# Editing a minibinder against an XRE-family regulator

A phenylalanine near the C-terminus of the target sits among leucines, an isoleucine and a valine, forming a greasy patch on a mostly helical site. The target is a putative XRE-family transcriptional regulator from Parvibaculum lavamentivorans, and the binder is a helical protein of 85 residues. Nothing here is measured in a lab: structures and outcomes alike are computed.

Target sequence: MQEGNGKSLIEAVRARKRELGISQLSLAKRLGVSQGHLSKVLSKKALVSDKINGRMLKFLERIEEGEHVTTDQLEQEILSALRESPTFRTLVISALEMHKKA

Starting binder: SEEELEELLRELRTDLRRLLRFIRYLKFEYREAKKNGGSPELLRKIMILIKIFKSAAKFAKIILKENGVGVEEEEEEAEEEEEEA

The predicted pose of the binder on its target:
Amino acid sequence: MQEGNGKSLIEAVRARKRELGISQLSLAKRLGVSQGHLSKVLSKKALVSDKINGRMLKFLERIEEGEHVTTDQLEQEILSALRESPTFRTLVISALEMHKKA
Amino acid sequence: SEEELEELLRELRTDLRRLLRFIRYLKFEYREAKKNGGSPELLRKIMILIKIFKSAAKFAKIILKENGVGVEEEEEEAEEEEEEA
């Protein structure tokens, strides 16, 4: 069970490291572990402790909050919601009108 | 019709979840822009959009609550985000 979650998490971290172009040393510093330990974890030769697991999740969450969703991507998601959902559009227009009067 | 109302309520729940997600991302963008020396105009634009989406989320929550749809988790998250200094 933990290994299954670890495998999915490890793959996500590895993919994100590649996307960011950061070194394994830099990733180790961000995760608060030695480069050697990180190497073993990424190659699945060492178990992922609860502490390291949490740090990997935070690493992925912080990137998804800021770096994975760029301003342009966020804008496109908002525009898509406005186009696809008449209810979403109505809510936003109503809020806009309220804001203008304020 | 009751079927049309139920579909509308499902769409509004989806809208509410989208709005809360967008607000989280916009707050992160605001924080990063402020840390990185973003212009006052950029910061103002982001904050205005956050306020608009918060109001839209309140509208959705009101409609859902008036029709008996539970929004307690979404409501708690929105209230915590309104406690800005």

That phenylalanine is the target's F88. In the starting model, binder helix 1 runs past it, from the target's T87 and L91 toward L74 and T71. Binder helix 2 covers the target's stretch from L91 to H99. Each step edits the running best and is compared with it.

## Step 1: Y25E

Carrying Y25E, the binder is predicted to interact far more strongly with the target than the starting design does. The tyrosine, on helix 1, lies against the target's E65, V69 and L74. The glutamate keeps the L74 contact and reaches the target's H68, forming a hydrogen bond with it. A carboxylate is a natural partner for a histidine, which may explain the gain. Binder F22 also picks up the target's A81, and binder E29 settles against its T71, so the whole helix may sit better. This design becomes the running best.

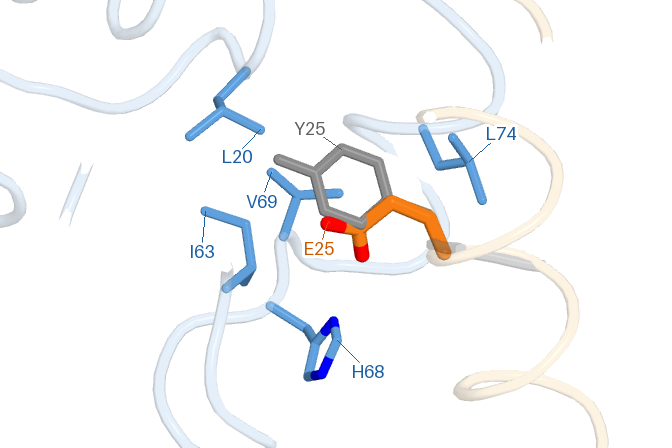
Y25E near target L20, I63, H68, V69 and L74, with the old side chain in gray, the new one in orange and target residues in blue. These views use one predicted model apiece and draw its polar contacts as dashes; a bond that most other predictions lack is treated as absent in the text.

## Step 2: K35R + S55I

Predicted binding after K35R + S55I is stronger. Binder position 35 makes no lasting contact as either lysine or arginine. On helix 2, S55 touches only the target's A95, whereas isoleucine also reaches M98 and H99. Replacing a small polar side chain with a larger hydrophobic one plausibly buries more of this surface, although the two edits are not tested separately. Both are carried forward.

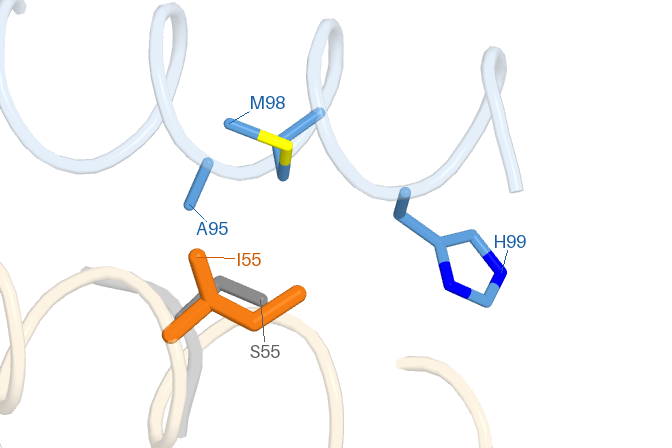
S55I beside target A95, M98 and H99.

## Step 3: F28Y

For F28Y, the computed binding call is about the same as for the running best. Both rings rest against the target's H68 from helix 1, and the added hydroxyl finds no new partner. The running best keeps F28.

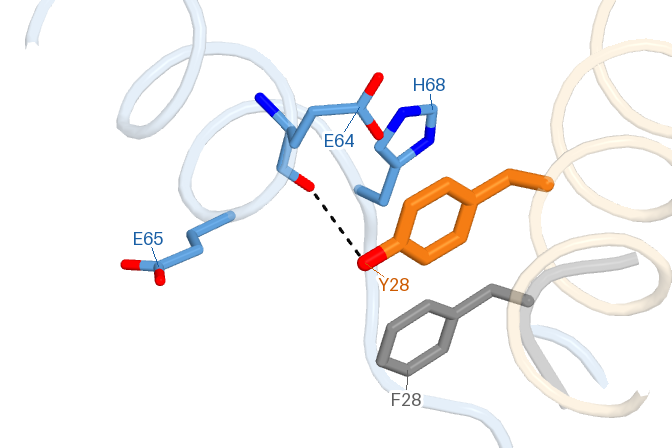
F28Y with target E64, E65 and H68.

## Step 4: E11A + F22A + K51H + F53W

In the computational screen, E11A + F22A + K51H + F53W is predicted to weaken binding severely. The variant has no reliable docked position, so only the old contacts can guide us. Binder E11 touches the target's T87, and binder K51 grazes its H99.

The two phenylalanines are more deeply involved: binder F22 meets the target's L74, E77, I78, A81 and F88, and binder F53 meets its I78 and V92. Alanine would leave a cavity, while tryptophan could crowd the patch. Either might account for the loss, and all four edits are dropped.

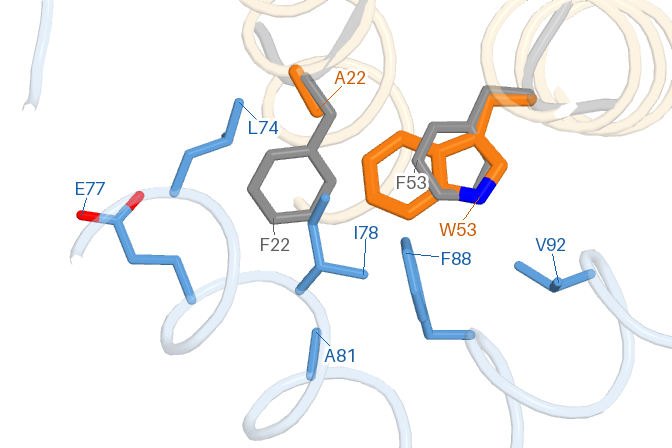
F22A and F53W laid onto the earlier pose, with target L74, E77, I78, A81, F88 and V92.

## Step 5: D15Y + L26M + F28L + E83A

The modeling suggests that D15Y + L26M + F28L + E83A greatly loosens binding, again leaving no trustworthy pose. Binder D15 sits among the target's T87, F88 and L91, hydrogen bonding to T87 and the F88 backbone. A tyrosine probably cannot fit there and keep those bonds. The other edits also alter binder L26, against the target's L74, and binder F28, against its H68, so the blame cannot be assigned. Binder E83, on helix 3, is outside the interface. The running best stands.

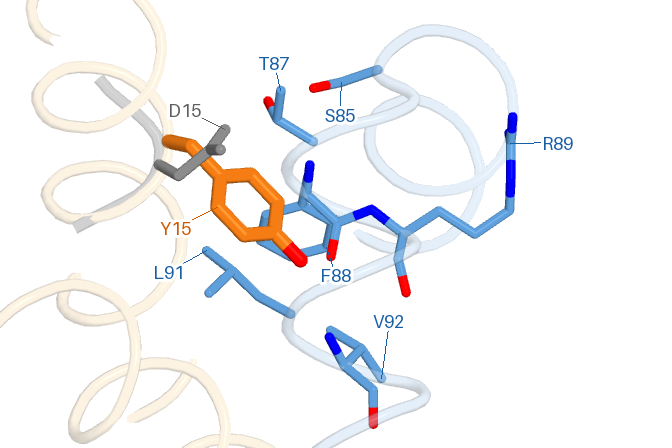
D15Y laid onto the earlier pose, with target S85, T87, F88, R89, L91 and V92.

## Step 6: F28L + E84K

The binder bearing F28L + E84K is expected to stick to the target less well than the running best. Leucine loses the contact that F28 makes with the target's H68, perhaps because it lacks a flat ring to lay against the histidine. Binder position 84, on helix 3, stays clear of the target with either charge. The lost ring is the likelier cause, and neither edit is kept.

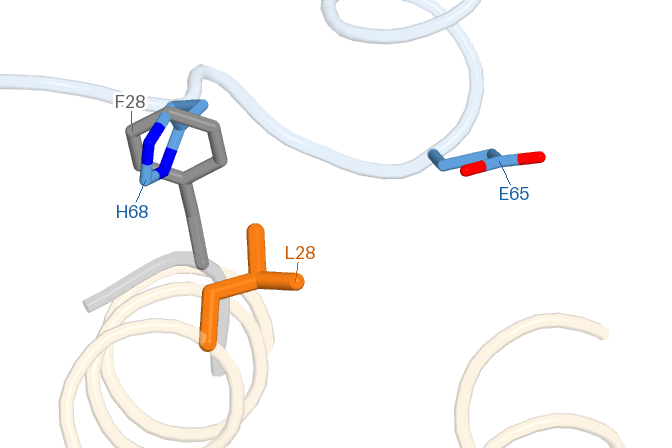
F28L beside target E65 and H68.

## Step 7: R18L + F53Q

With R18L + F53Q, the predicted interaction is far weaker than that of the running best, and the binder cannot be placed with confidence. Binder R18 lies against the target's A81, and binder F53 covers its I78 and V92. Glutamine would put a polar amide against those two hydrocarbon side chains, a plausible penalty, though losing the arginine may matter too. The pair is discarded.

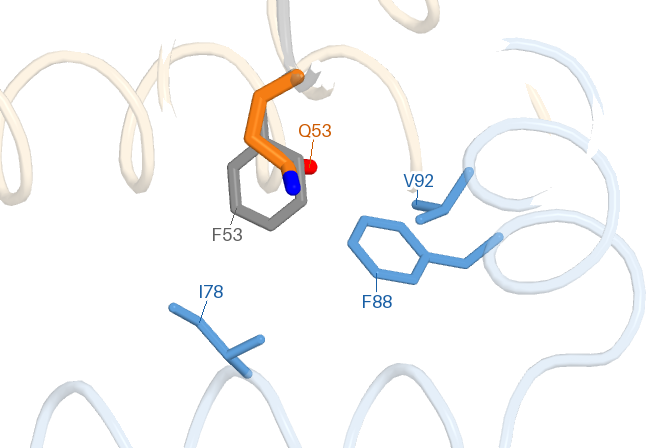
F53Q laid onto the earlier pose, with target I78, F88 and V92.

## Step 8: R13Q

Computed binding after R13Q is essentially the same. Although position 13 is on binder helix 1, neither side chain holds a contact with the target, so removing the charge appears to matter little. The running best keeps R13.

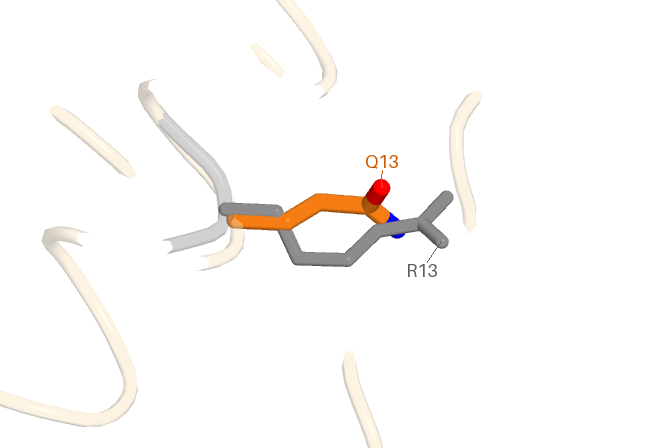
R13Q, with no target residue close enough to be drawn.

## Step 9: E25D + L26H + E29L + E81D

For E25D + L26H + E29L + E81D, the prediction is much weaker binding. The shorter aspartate at binder position 25 still touches the target's L74 but loses V69 and the hydrogen bond to H68. Leucine at 29 cannot make the glutamate's hydrogen bond to the target's T71, and only brushes T71 and L74. Histidine at 26 puts a polar ring against the target's L74, while binder position 81 stays out of contact.

The pose shifts, pulling binder F28 off the target's H68 and binder F53 off its V92. Losing both polar anchors may be what lets the binder slide. None of these edits is kept.

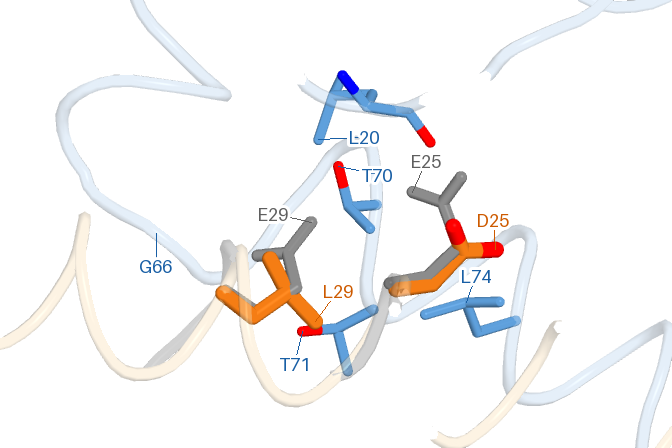
E29L and E25D with target L20, G66, T70, T71 and L74.

## Step 10: R21H + F22L + E25S + A56I

The screen predicts that R21H + F22L + E25S + A56I sharply weakens binding, and it yields no dependable pose. Binder R21 only skims the target's V69 and E77, but the other edits strike closer contacts. Leucine offers less surface than binder F22, serine is probably too short to reach the target's H68, and isoleucine adds bulk where binder A56 meets the target's L91. Any of these could contribute, and the set is dropped.

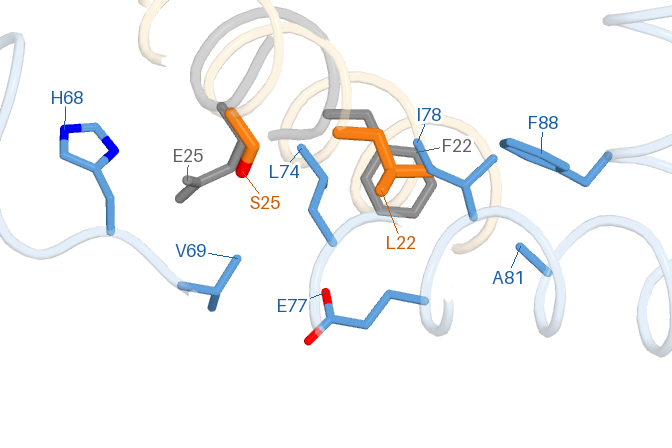
F22L and E25S laid onto the earlier pose, with target H68, V69, L74, E77, I78, A81 and F88.

## Step 11: E84K

The modeled complex suggests that E84K alone leaves binding about where it is. Neither side chain engages the target. Since this edit is neutral on the same background as step 6, the loss there most likely comes from F28L. The running best is unchanged.

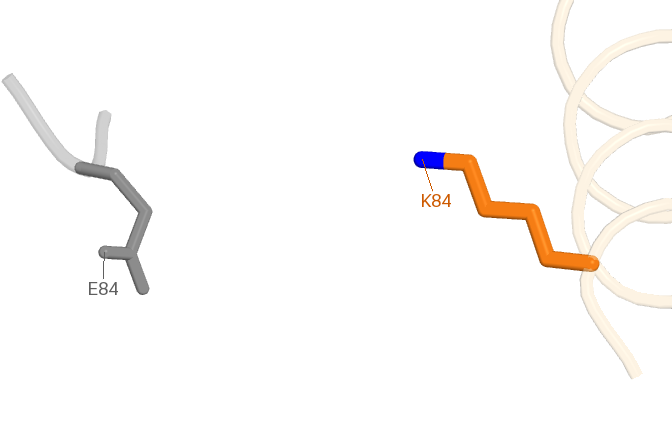
E84K, with no target residue near enough to show.

## Step 12: E25Q + E29Y

The binder bearing E25Q + E29Y is predicted to stick about as well as the running best. Glutamine still touches the target's H68 and L74, but its hydrogen bond goes to the V69 backbone instead of H68. Tyrosine likewise gives up the bond to the target's T71 for one to the V69 backbone, while lying along T70, T71 and L74. The new contacts seem to offset the old, so this loop can apparently be held in more than one way. The pair is not carried forward.

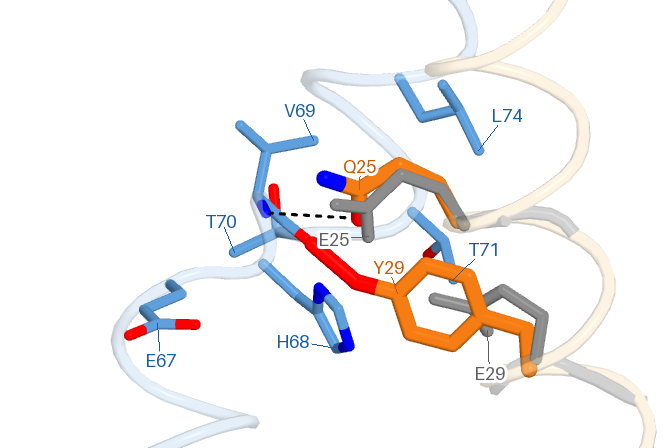
E29Y and E25Q with target E67, H68, V69, T70, T71 and L74.

## Step 13: R18L + E25Y + E76F + E80Y

Carrying R18L + E25Y + E76F + E80Y, the binder forms a far weaker predicted interaction. The restored tyrosine at 25 hydrogen bonds to the backbone of the target's G66 and touches E67, V69 and L74, but H68 is lost. Leucine at 18 leaves the target's A81 and only grazes F88. The two new aromatics on binder helix 3 stay off the target. Step 1 makes the reversal at 25 a good suspect, though R18L may add to the damage. The running best stands.

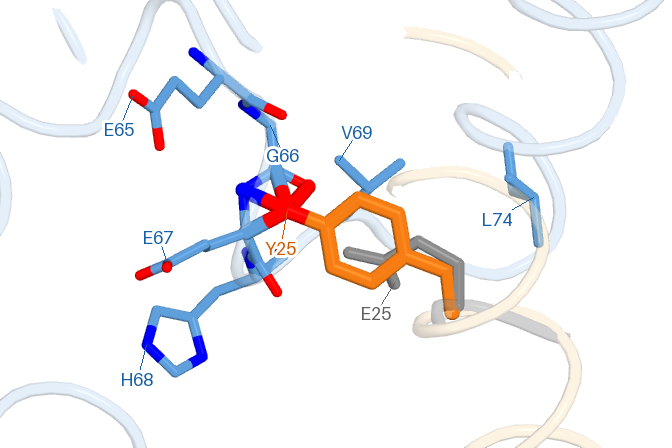
E25Y with target E65, G66, E67, H68, V69 and L74.

## Step 14: L8E + E11D + D15S + E29H

Modeled binding after L8E + E11D + D15S + E29H is stronger. Binder position 8 loses a marginal contact with the target's T87, while aspartate at 11 keeps its own. Serine at 15 gives up the target's T87 and L91 but still touches F88 and hydrogen bonds to its backbone. Histidine at 29 trades the bond to the target's T71 for one to the V69 backbone, and rests against T70 and T71.

Serine may keep the useful bond without the cost of burying a charge, and histidine may fit the loop better. No edit is isolated, so these remain guesses. All four enter the running best.

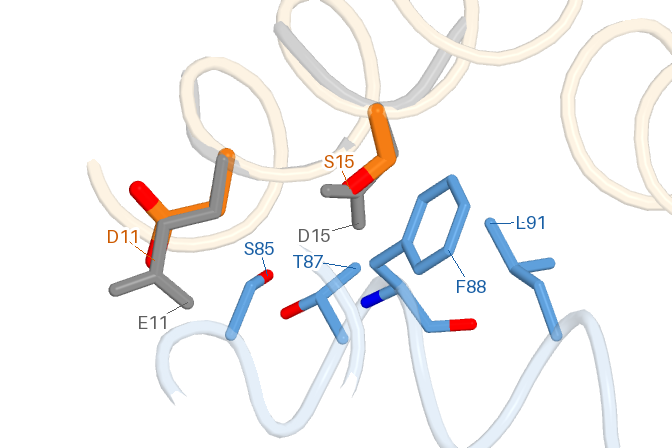
D15S and E11D with target S85, T87, F88 and L91.

## Step 15: S15L + F28Q + H29N + A56L

For S15L + F28Q + H29N + A56L, the computed call is far weaker binding, with no credible pose. A leucine side chain cannot reproduce the hydrogen bond from binder S15 to the target's F88 backbone. Binder positions 28 and 29 lose the rings that lie against the target's H68, T70 and T71, and leucine at 56 may crowd its L91. With so many possible causes, none can be singled out. The edits are dropped.

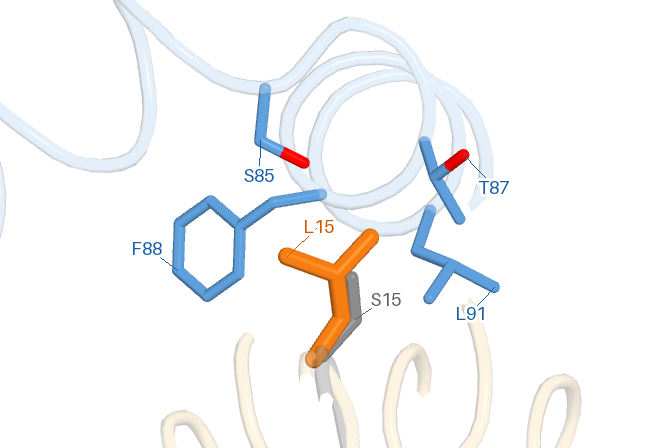
S15L laid onto the earlier pose, with target S85, T87, F88 and L91.

## Step 16: E32K

In the screen, E32K is predicted to weaken binding. Binder E32 has no lasting contact, whereas lysine forms a salt bridge with the target's E65. Binder R31 also pairs with the target's E64, and binder F28 gains contact with both glutamates. The contacts do not explain the loss, and they show that extra salt bridges need not improve a prediction. E32 stays.

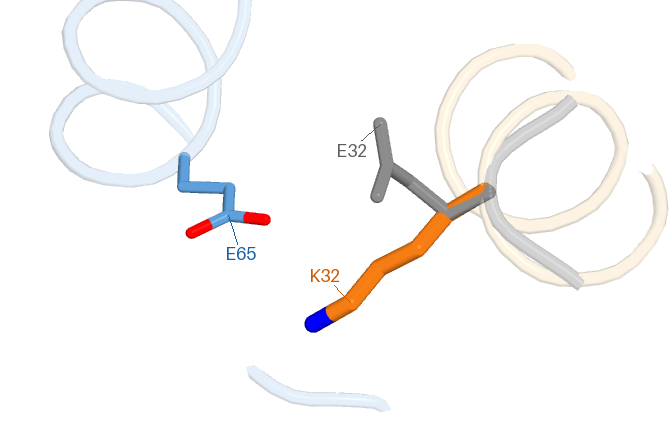
E32K beside target E65.

## The final design and what the target wants

The best design overall comes from step 14 and carries L8E + E11D + D15S + Y25E + E29H + K35R + S55I. It is predicted to bind far better than the start, with a confidently modeled interface.

Final binder: SEEELEEELRDLRTSLRRLLRFIRELKFHYREAKRNGGSPELLRKIMILIKIFKIAAKFAKIILKENGVGVEEEEEEAEEEEEEA

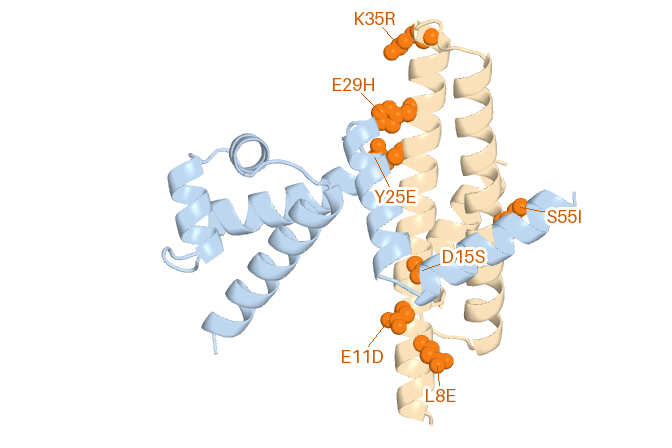
The final complex, with the target in pale blue, the binder in pale orange and side chains that differ from the start as orange spheres.

The predictions favor a hydrophobic center. Binder F22 and F53, flanked by L19 and L26, cover the target's L74, I78, F88 and V92. On helix 2, binder I52, I55 and F59 cover the target's S94 to H99, while the small A56 and A60 leave room for its L91. Every variant that replaces either central phenylalanine or enlarges A56 fares far worse, though always alongside other edits.

Around that center, the predictions favor hydrogen-bonding side chains of the right length. Binder position 15 suits a small polar residue that bonds to the target's F88 backbone. Position 25 suits glutamate, or glutamine when paired with Y29, reaching the target's H68 and V69. Position 28 suits an aromatic ring against the target's H68, and position 29 a side chain that bonds to its V69 backbone or T71. The final model also keeps binder R18 against the target's A81 and binder R21 in a salt bridge with its E77.

The predictions argue against tyrosine at binder position 25, leucine at 28 and lysine at 32, and less certainly against bulk at 15, short side chains at 25 and leucine at 18. The single edits at 13 and 84, away from the interface, make little difference.